# Recognition of a Nocardia MoaD/ThiS family protein by an antibody Fv

Target, a MoaD/ThiS family protein from Nocardia: MTTVTFTVPPSWNTETPMTELSCEATTVGEALTWFCDRYPVLQKRFMTDDRRIAAWALVCLNHIDVRTLHGLDTPITHPGSEIQLLAALMGG

Starting Fv: VH: QVQLQESGPGLVKPSQTLSLTCSFSGFTEELLDGALGWIRQPSGKGLEWLAYIDPDDETNYNPSLKSRLTISKDTSKNQVSLKITSVTAADTAVYFCARADARGFNYWGQGTLVTVSS VL: DIQMTQSTSSLSASVGDRVTITCRASQRIDKLLAWYQQKPGKAVKLLIYYASMLMSGVPSRFSGSGSGTDYTLTISSLQQEDFATYFCQQAYSKTPTFGQGTKLEIK

Predicted starting complex, target first:
Amino acid sequence: MTTVTFTVPPSWNTETPMTELSCEATTVGEALTWFCDRYPVLQKRFMTDDRRIAAWALVCLNHIDVRTLHGLDTPITHPGSEIQLLAALMGG
Amino acid sequence: QVQLQESGPGLVKPSQTLSLTCSFSGFTEELLDGALGWIRQPSGKGLEWLAYIDPDDETNYNPSLKSRLTISKDTSKNQVSLKITSVTAADTAVYFCARADARGFNYWGQGTLVTVSS
Amino acid sequence: DIQMTQSTSSLSASVGDRVTITCRASQRIDKLLAWYQQKPGKAVKLLIYYASMLMSGVPSRFSGSGSGTDYTLTISSLQQEDFATYFCQQAYSKTPTFGQGTKLEIK
């Protein structure tokens, strides 16, 4: 278990104030599950109903796109790791 | 191994409907969880996005062309298709099939030339 | 629609030069900006996404930067194979749009 902190688009904070952005997790998938459980209204922005990263979302672990690693199975091994959640093509 | 291959008529007369098909192969489940779409390029000009269909089968069209465009996907045949109605010389271009996700259009076909000539 | 403007349509340079290509959006796009390379007779290649993230296999001499409306692609030491046309594209809205392209030519 390693502490990981989320960084999200600023617009996500205006509708749902987020006071808890850190969790303990061993993989990116575990961390994202925690985030969806804590902020369920945001799930569809970055996760599908069947628990895949949404096509229009980027998930980065320490500034590296997890799609270039092991996706949801990517291990979190460094204390103080950061997960960035980013969404494209959401503006329209 | 990952391939997109466009197929089109080559030559189309004005006022006819242009039909394009893209066959894709070598896609993993992750790659199938992305949008499939069409971009065109008139000779010596820039890229113009036409349409995409996302994994939830939602369609999105270039607003300036949307009355003339229809995109469809047949996953069982590994195909995505585009129709453009009422073509004119302005529709002469190389047509590219492409796959996209949040990174952008990350896989492209080599393109197929369509000439609209009276 | 969000217009993407590449103010330079062509650019002459020599092998070894540092080259910078610019792209401006008609509104803020929050770094949702991709760069593409096109060579005659070849499939278009995605180089950079989210303004600065390199696609796998893209040489490290390529870099991207920018925020708000102003973005740049830089090639730190131009190679023979880098002579091509470069397009930017915004991924902010559901209707992606491209810049008109900047052709990089041998001097």

The site ran from Ala55 and Trp56 across strand residues Leu58, Cys60 and Leu86 to the tail, Ala88 to Gly92. Asp50, Arg52, Asp65 and Arg67 supplied charges. Antibody residues are labelled heavy or light throughout, and unlabelled residues belong to the target. Numbering is sequential along each chain.

All structures and outcomes described here are computed predictions, unverified by experiment.

## 1. Light tyrosine 50 to serine

With light tyrosine 50 changed to serine, predicted affinity fell far below that of the starting design. The ring, in CDR-L2, had rested against Leu86, which serine scarcely reached. Heavy Ala102 also lost its backbone hydrogen bond to Ala55, suggesting that the ring helped seat the wider interface.

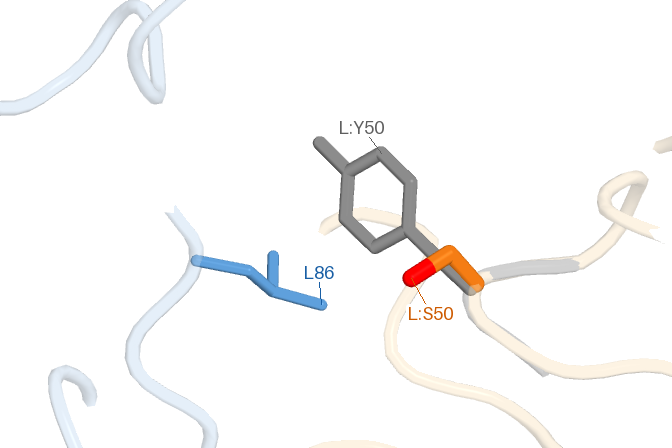
Light tyrosine 50 (gray, overlaid on the new pose) to serine (orange), beside target Leu86 (blue). These views use one predicted model apiece and draw its polar contacts as dashes; the text counts only contacts that most of the models share.

## 2. Heavy 55 and 101, light 93

The variant combining heavy proline 55 to glutamate, heavy aspartate 101 to tyrosine and light serine 93 to isoleucine was predicted to bind less strongly than the starting design. Heavy Glu55 hydrogen-bonded to the Ala55 backbone, heavy Tyr101 left Ala55 for Arg67, and light Ile93 stayed peripheral. The pose shifted and Trp56 lost its packing against heavy Ala35 and Ala102, perhaps outweighing the gains.

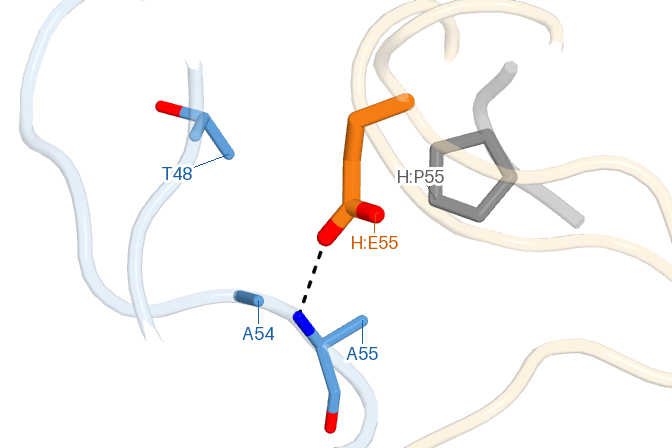
Heavy proline 55 to glutamate, with target Thr48, Ala54 and Ala55.

## 3. Heavy 30 and 101, light 49

Owing to heavy glutamate 30 to tryptophan, heavy aspartate 101 to tryptophan and light tyrosine 49 to arginine, the modelled complex weakened greatly. The original residues had engaged Arg67, Ala55, Leu58 and Asp65. No reliable pose emerged, so the contacts could not explain the loss.

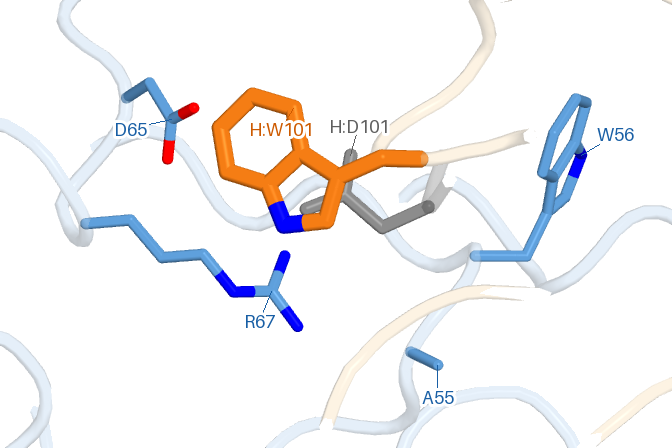
Heavy aspartate 101 to tryptophan, with target Ala55, Trp56, Asp65 and Arg67.

## 4. Heavy 55 and 100, light 91

Heavy proline 55 to glutamate, heavy alanine 100 to phenylalanine and light alanine 91 to leucine gave a predicted improvement on the start, and this variant became the current lead. In CDR-H3, heavy Phe100 reached Leu89 as well as Trp56. Heavy Glu55 gave up packing on Ala55, while light Leu91 kept the backbone hydrogen bond to Leu89. Fuller hydrophobic burial was a plausible cause, though no mutation was isolated.

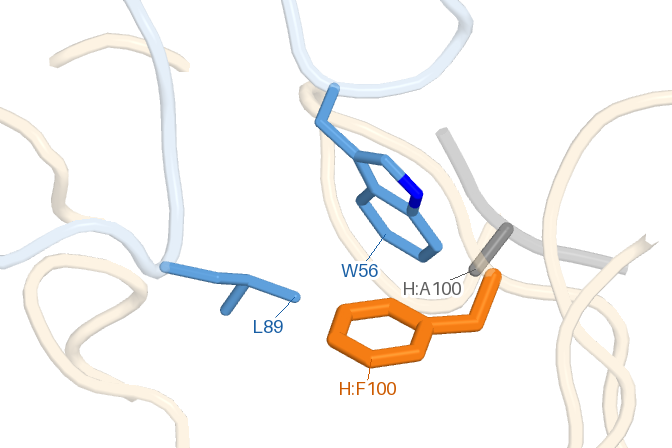
Heavy alanine 100 to phenylalanine, with target Trp56 and Leu89.

## 5. Light 53, 91 and 92

The light-chain mutations methionine 53 to leucine, leucine 91 to serine and tyrosine 92 to phenylalanine were together about neutral for predicted affinity and were not kept. Contact with Cys60 loosened, but CDR-L3 still hydrogen-bonded to Leu89, Met90 and Gly91. These bonds joined backbone to backbone, which probably explained the tolerance.

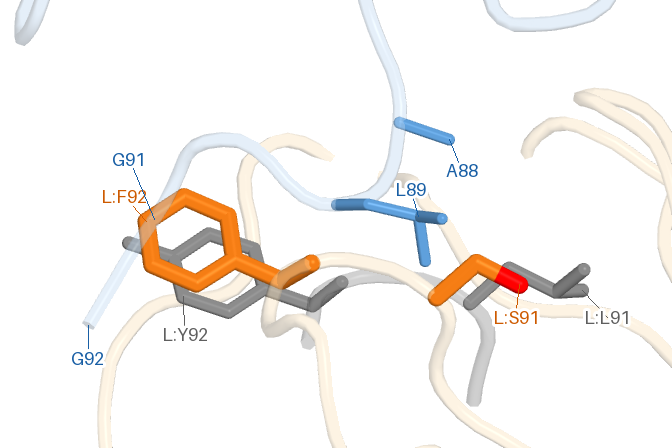
Light tyrosine 92 to phenylalanine and leucine 91 to serine, with target Ala88, Leu89, Gly91 and Gly92.

## 6. Light tyrosine 49 to valine

When light tyrosine 49 became valine, computed affinity worsened sharply. This framework tyrosine had lain against Leu58 and hydrogen-bonded to Asp65. Valine, short and without a hydroxyl, made no lasting contact with the target.

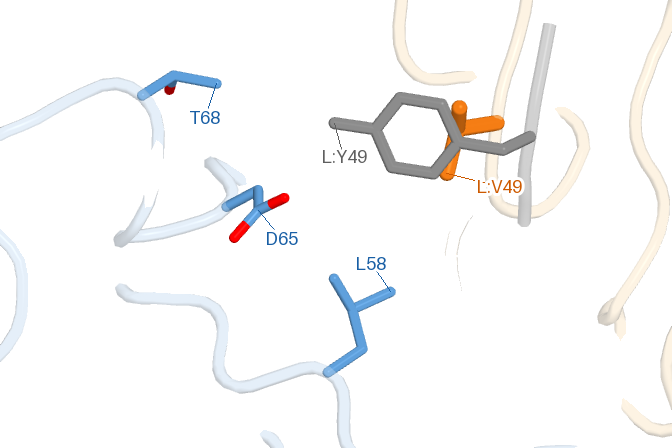
Light tyrosine 49 to valine, with target Leu58, Asp65 and Thr68.

## 7. Heavy 103, light 49 and 93

The variant with heavy arginine 103 to lysine, light tyrosine 49 to aspartate and light serine 93 to threonine was predicted to bind far less strongly than the current lead. Heavy Lys103 gained a salt bridge to Asp65, and light Thr93 remained marginal. Light Asp49 lost the bond to Asp65 and only grazed Leu58, again implicating the missing tyrosine.

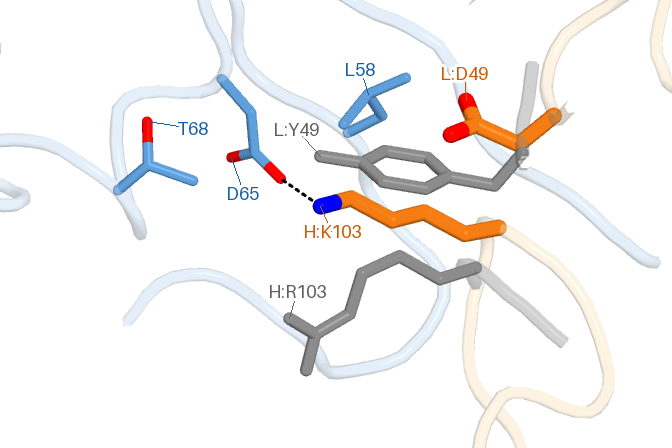
Heavy arginine 103 to lysine and light tyrosine 49 to aspartate, with target Leu58, Asp65 and Thr68.

## 8. Heavy 33 and 101, light 50

With heavy aspartate 33 to glutamine, heavy aspartate 101 to isoleucine and light tyrosine 50 to tryptophan, the modelled complex became much weaker. Heavy Gln33 offered Arg52 a hydrogen bond in place of a salt bridge, and heavy Ile101 hardly met Ala55. Light Trp50 kept Leu86 but lost Leu58 and a hydrogen bond to Gln84. The pose also shifted, leaving no single cause evident.

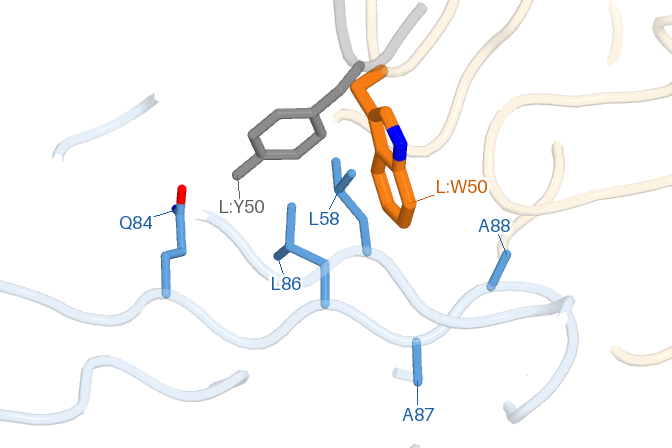
Light tyrosine 50 to tryptophan, with target Leu58, Gln84 and Leu86.

## 9. Light 91, 93 and 94

In the light chain, leucine 91 to alanine, serine 93 to aspartate and lysine 94 to glutamate marked a predicted regression from the current lead. The backbone bond to Leu89 survived, and light Asp93 only skimmed the tail. Light Glu94 lost the lysine's packing against Leu89, and light Leu32 left Ala88, so thinner cover of the nonpolar tail may have been responsible.

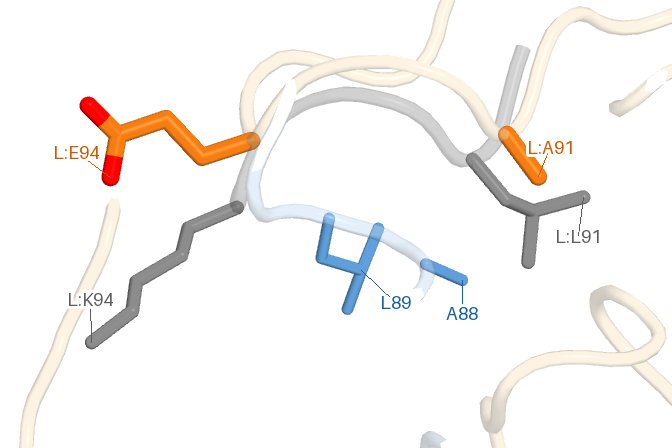
Light leucine 91 to alanine and lysine 94 to glutamate, with target Ala88 and Leu89.

## 10. Heavy 101, light 92 and 94

Heavy aspartate 101 to methionine, light tyrosine 92 to alanine and light lysine 94 to tryptophan greatly reduced predicted affinity. Heavy Met101 moved from Ala55 to Arg67, and light Trp94 from Leu89 to Gly91. Light Ala92 lost the backbone bonds to Met90 and Gly91 that phenylalanine had preserved, hinting that a ring there helped align the backbones.

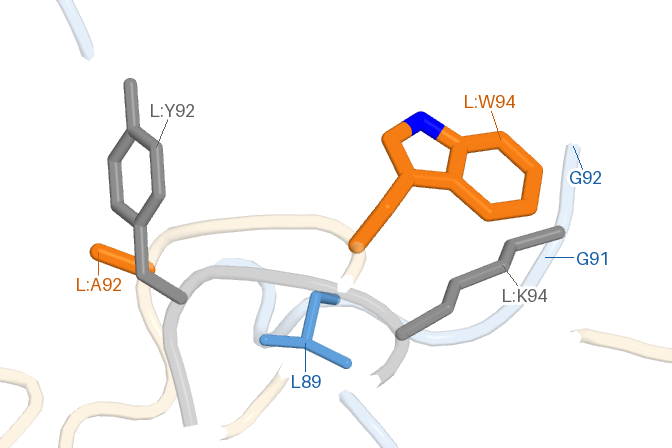
Light tyrosine 92 to alanine and lysine 94 to tryptophan, with target Leu89, Gly91 and Gly92.

## 11. Light leucine 91 to tryptophan

On mutation of light leucine 91 to tryptophan, computed affinity worsened. The indole met Ala88 and Met90, but the backbone bonds to Leu89 and Met90 disappeared. Alanine, serine and leucine had all allowed this pairing, so tryptophan was probably too bulky.

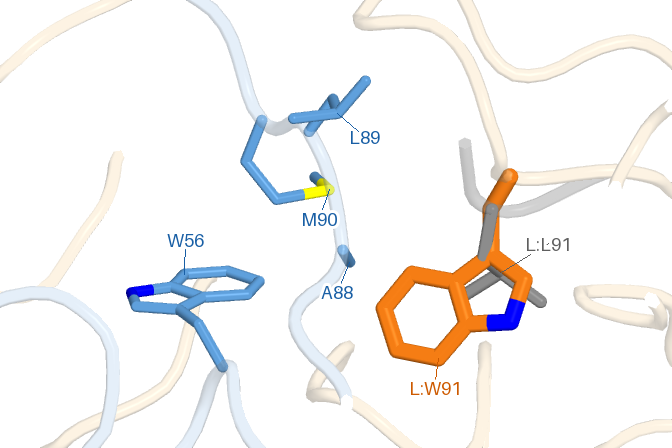
Light leucine 91 to tryptophan, with target Trp56, Ala88, Leu89 and Met90.

## 12. Heavy 101, light 49 and 53

The variant carrying heavy aspartate 101 to glutamate, light tyrosine 49 to phenylalanine and light methionine 53 to glutamate was predicted to bind less strongly than the current lead. Light Phe49 kept Leu58 but had no hydroxyl for Asp65. Light Glu53 traded Cys60 packing for hydrogen bonds to His63 and Gln84. In the shifted pose, heavy Glu101 left Ala55 and heavy Asp33 lost its salt bridge, losses the new bonds apparently did not offset.

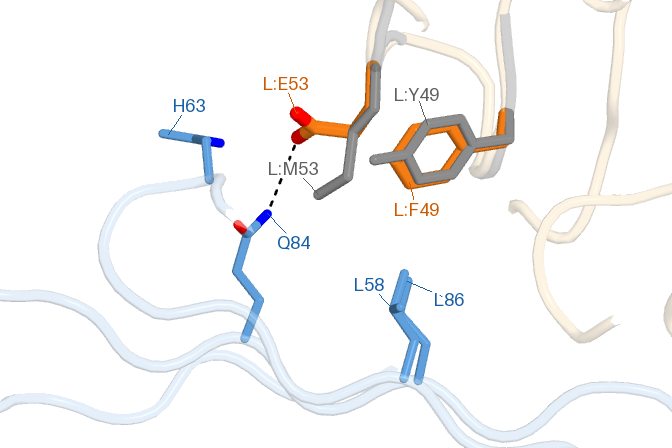
Light tyrosine 49 to phenylalanine and methionine 53 to glutamate, old binder overlaid on the new pose, with target Leu58, His63 and Gln84.

## 13. Heavy 29 and 100, light 93

Owing to heavy glutamate 29 to arginine, heavy phenylalanine 100 to methionine and light serine 93 to aspartate, the modelled complex strengthened, and this variant became the current lead. Where glutamate had made no stable contact, heavy Arg29 in CDR-H1 formed a salt bridge to Asp50, despite lying near Arg52. Heavy Met100 retained Trp56 and Leu89, and light Asp93 stayed peripheral. The new charge pair may have helped, but was not tested alone.

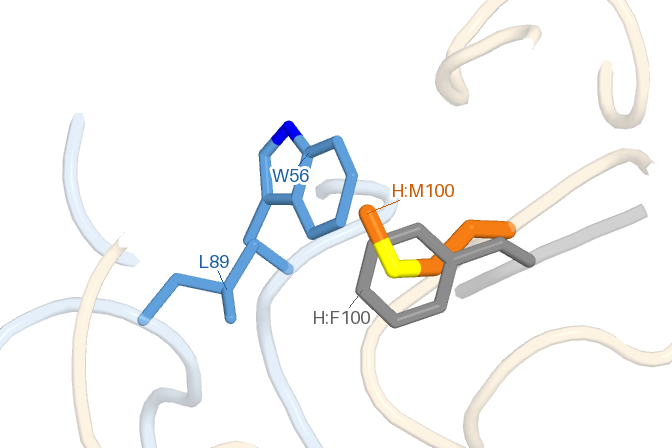
Heavy phenylalanine 100 to methionine, with target Trp56 and Leu89.

## 14. Heavy 29 and 34, light 92

Heavy arginine 29 to tryptophan, heavy glycine 34 to arginine and light tyrosine 92 to histidine brought a large predicted regression. The Asp50 salt bridge vanished. Heavy Arg34 pressed a probably repulsive charge against Arg67, which lost its own bridge to heavy Glu30. Light His92 preserved the backbone bonds but not the packing against Gly91.

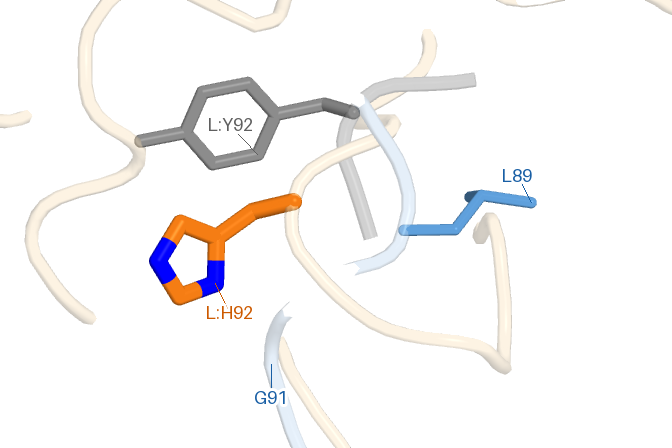
Light tyrosine 92 to histidine, with target Leu89 and Gly91.

## 15. Heavy methionine 100 to lysine

The mutation of heavy methionine 100 to lysine severely reduced predicted affinity. Methionine had nestled against Trp56 and Leu89, whereas lysine held neither, and neighbouring contacts to both were lost. Since the side chains are similar in length, the likely obstacle was burying a charge against a hydrophobic surface.

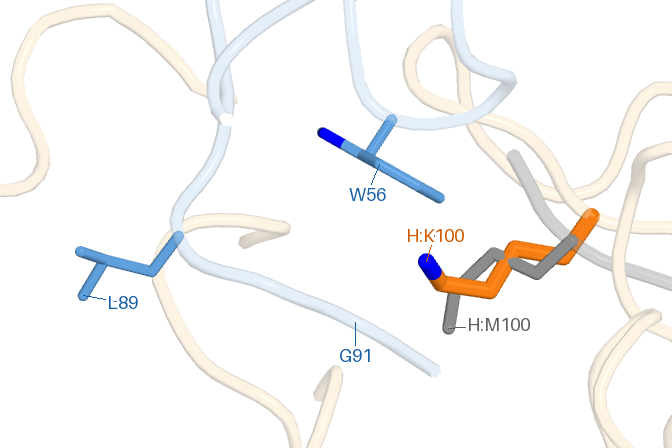
Heavy methionine 100 to lysine, with target Trp56, Leu89 and Gly91.

## 16. Light leucine 32 to tryptophan

With light leucine 32 changed to tryptophan, predicted affinity improved, and the mutation was kept. Leucine, in CDR-L1, had reached only Ala88, while the indole spread over Leu58, Leu86, Ala87 and Ala88. The gain probably came from covering more nonpolar surface without displacing its neighbours.

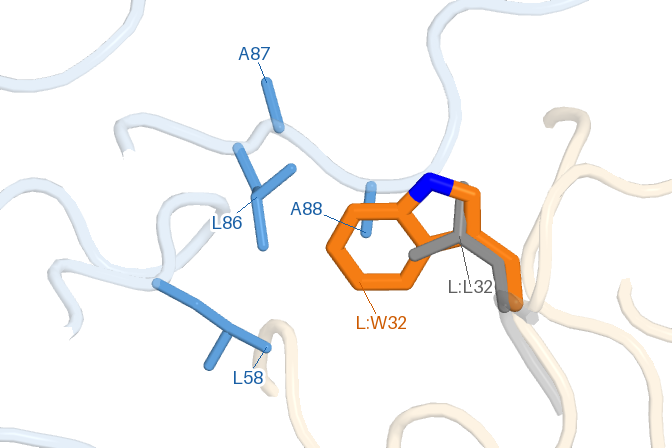
Light leucine 32 to tryptophan, with target Leu58, Leu86, Ala87 and Ala88.

## What the target asks of a binder

Variant 16 was the best design, predicted to bind far better than the start. It carried heavy Arg29, Glu55 and Met100 with light Trp32, Leu91 and Asp93.

Final Fv: VH: QVQLQESGPGLVKPSQTLSLTCSFSGFTRELLDGALGWIRQPSGKGLEWLAYIDEDDETNYNPSLKSRLTISKDTSKNQVSLKITSVTAADTAVYFCARMDARGFNYWGQGTLVTVSS VL: DIQMTQSTSSLSASVGDRVTITCRASQRIDKWLAWYQQKPGKAVKLLIYYASMLMSGVPSRFSGSGSGTDYTLTISSLQQEDFATYFCQQLYDKTPTFGQGTKLEIK

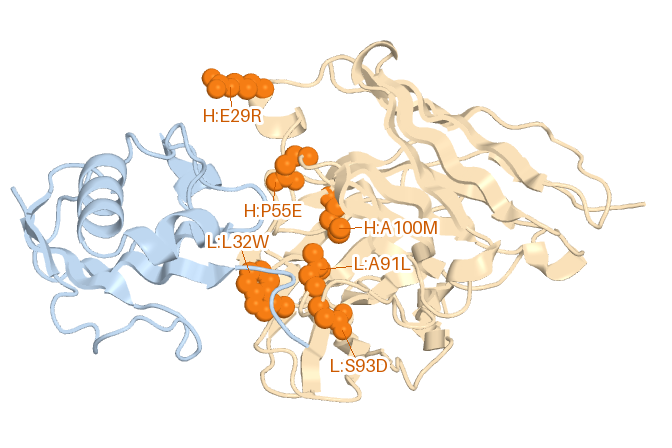
The final complex, with the target pale blue, the binder pale orange and side chains that differ from the start as orange spheres.

The predictions favored aromatic cover of the Leu58 and Leu86 surface: tryptophan at light 32 and tyrosines at light 49 and 50, with the light Tyr49 hydroxyl available to Asp65. Against Trp56, they favored methionine or phenylalanine at heavy 100, near heavy Ala102 and its backbone bond to Ala55. The tail was held by backbone pairing, which suited a small or medium side chain at light 91 and tyrosine or phenylalanine at light 92. Less certainly, they favored complementary charges, with heavy Arg29 facing Asp50 and heavy Asp33 facing Arg52.

They disfavored small replacements for light Tyr49 or Tyr50, lysine at heavy 100 and tryptophan at light 91. Every variant that replaced heavy Asp101 also fared worse, although each carried other mutations. New contacts generally did not repay the loss of hydrophobic packing or backbone pairing at the centre of the site.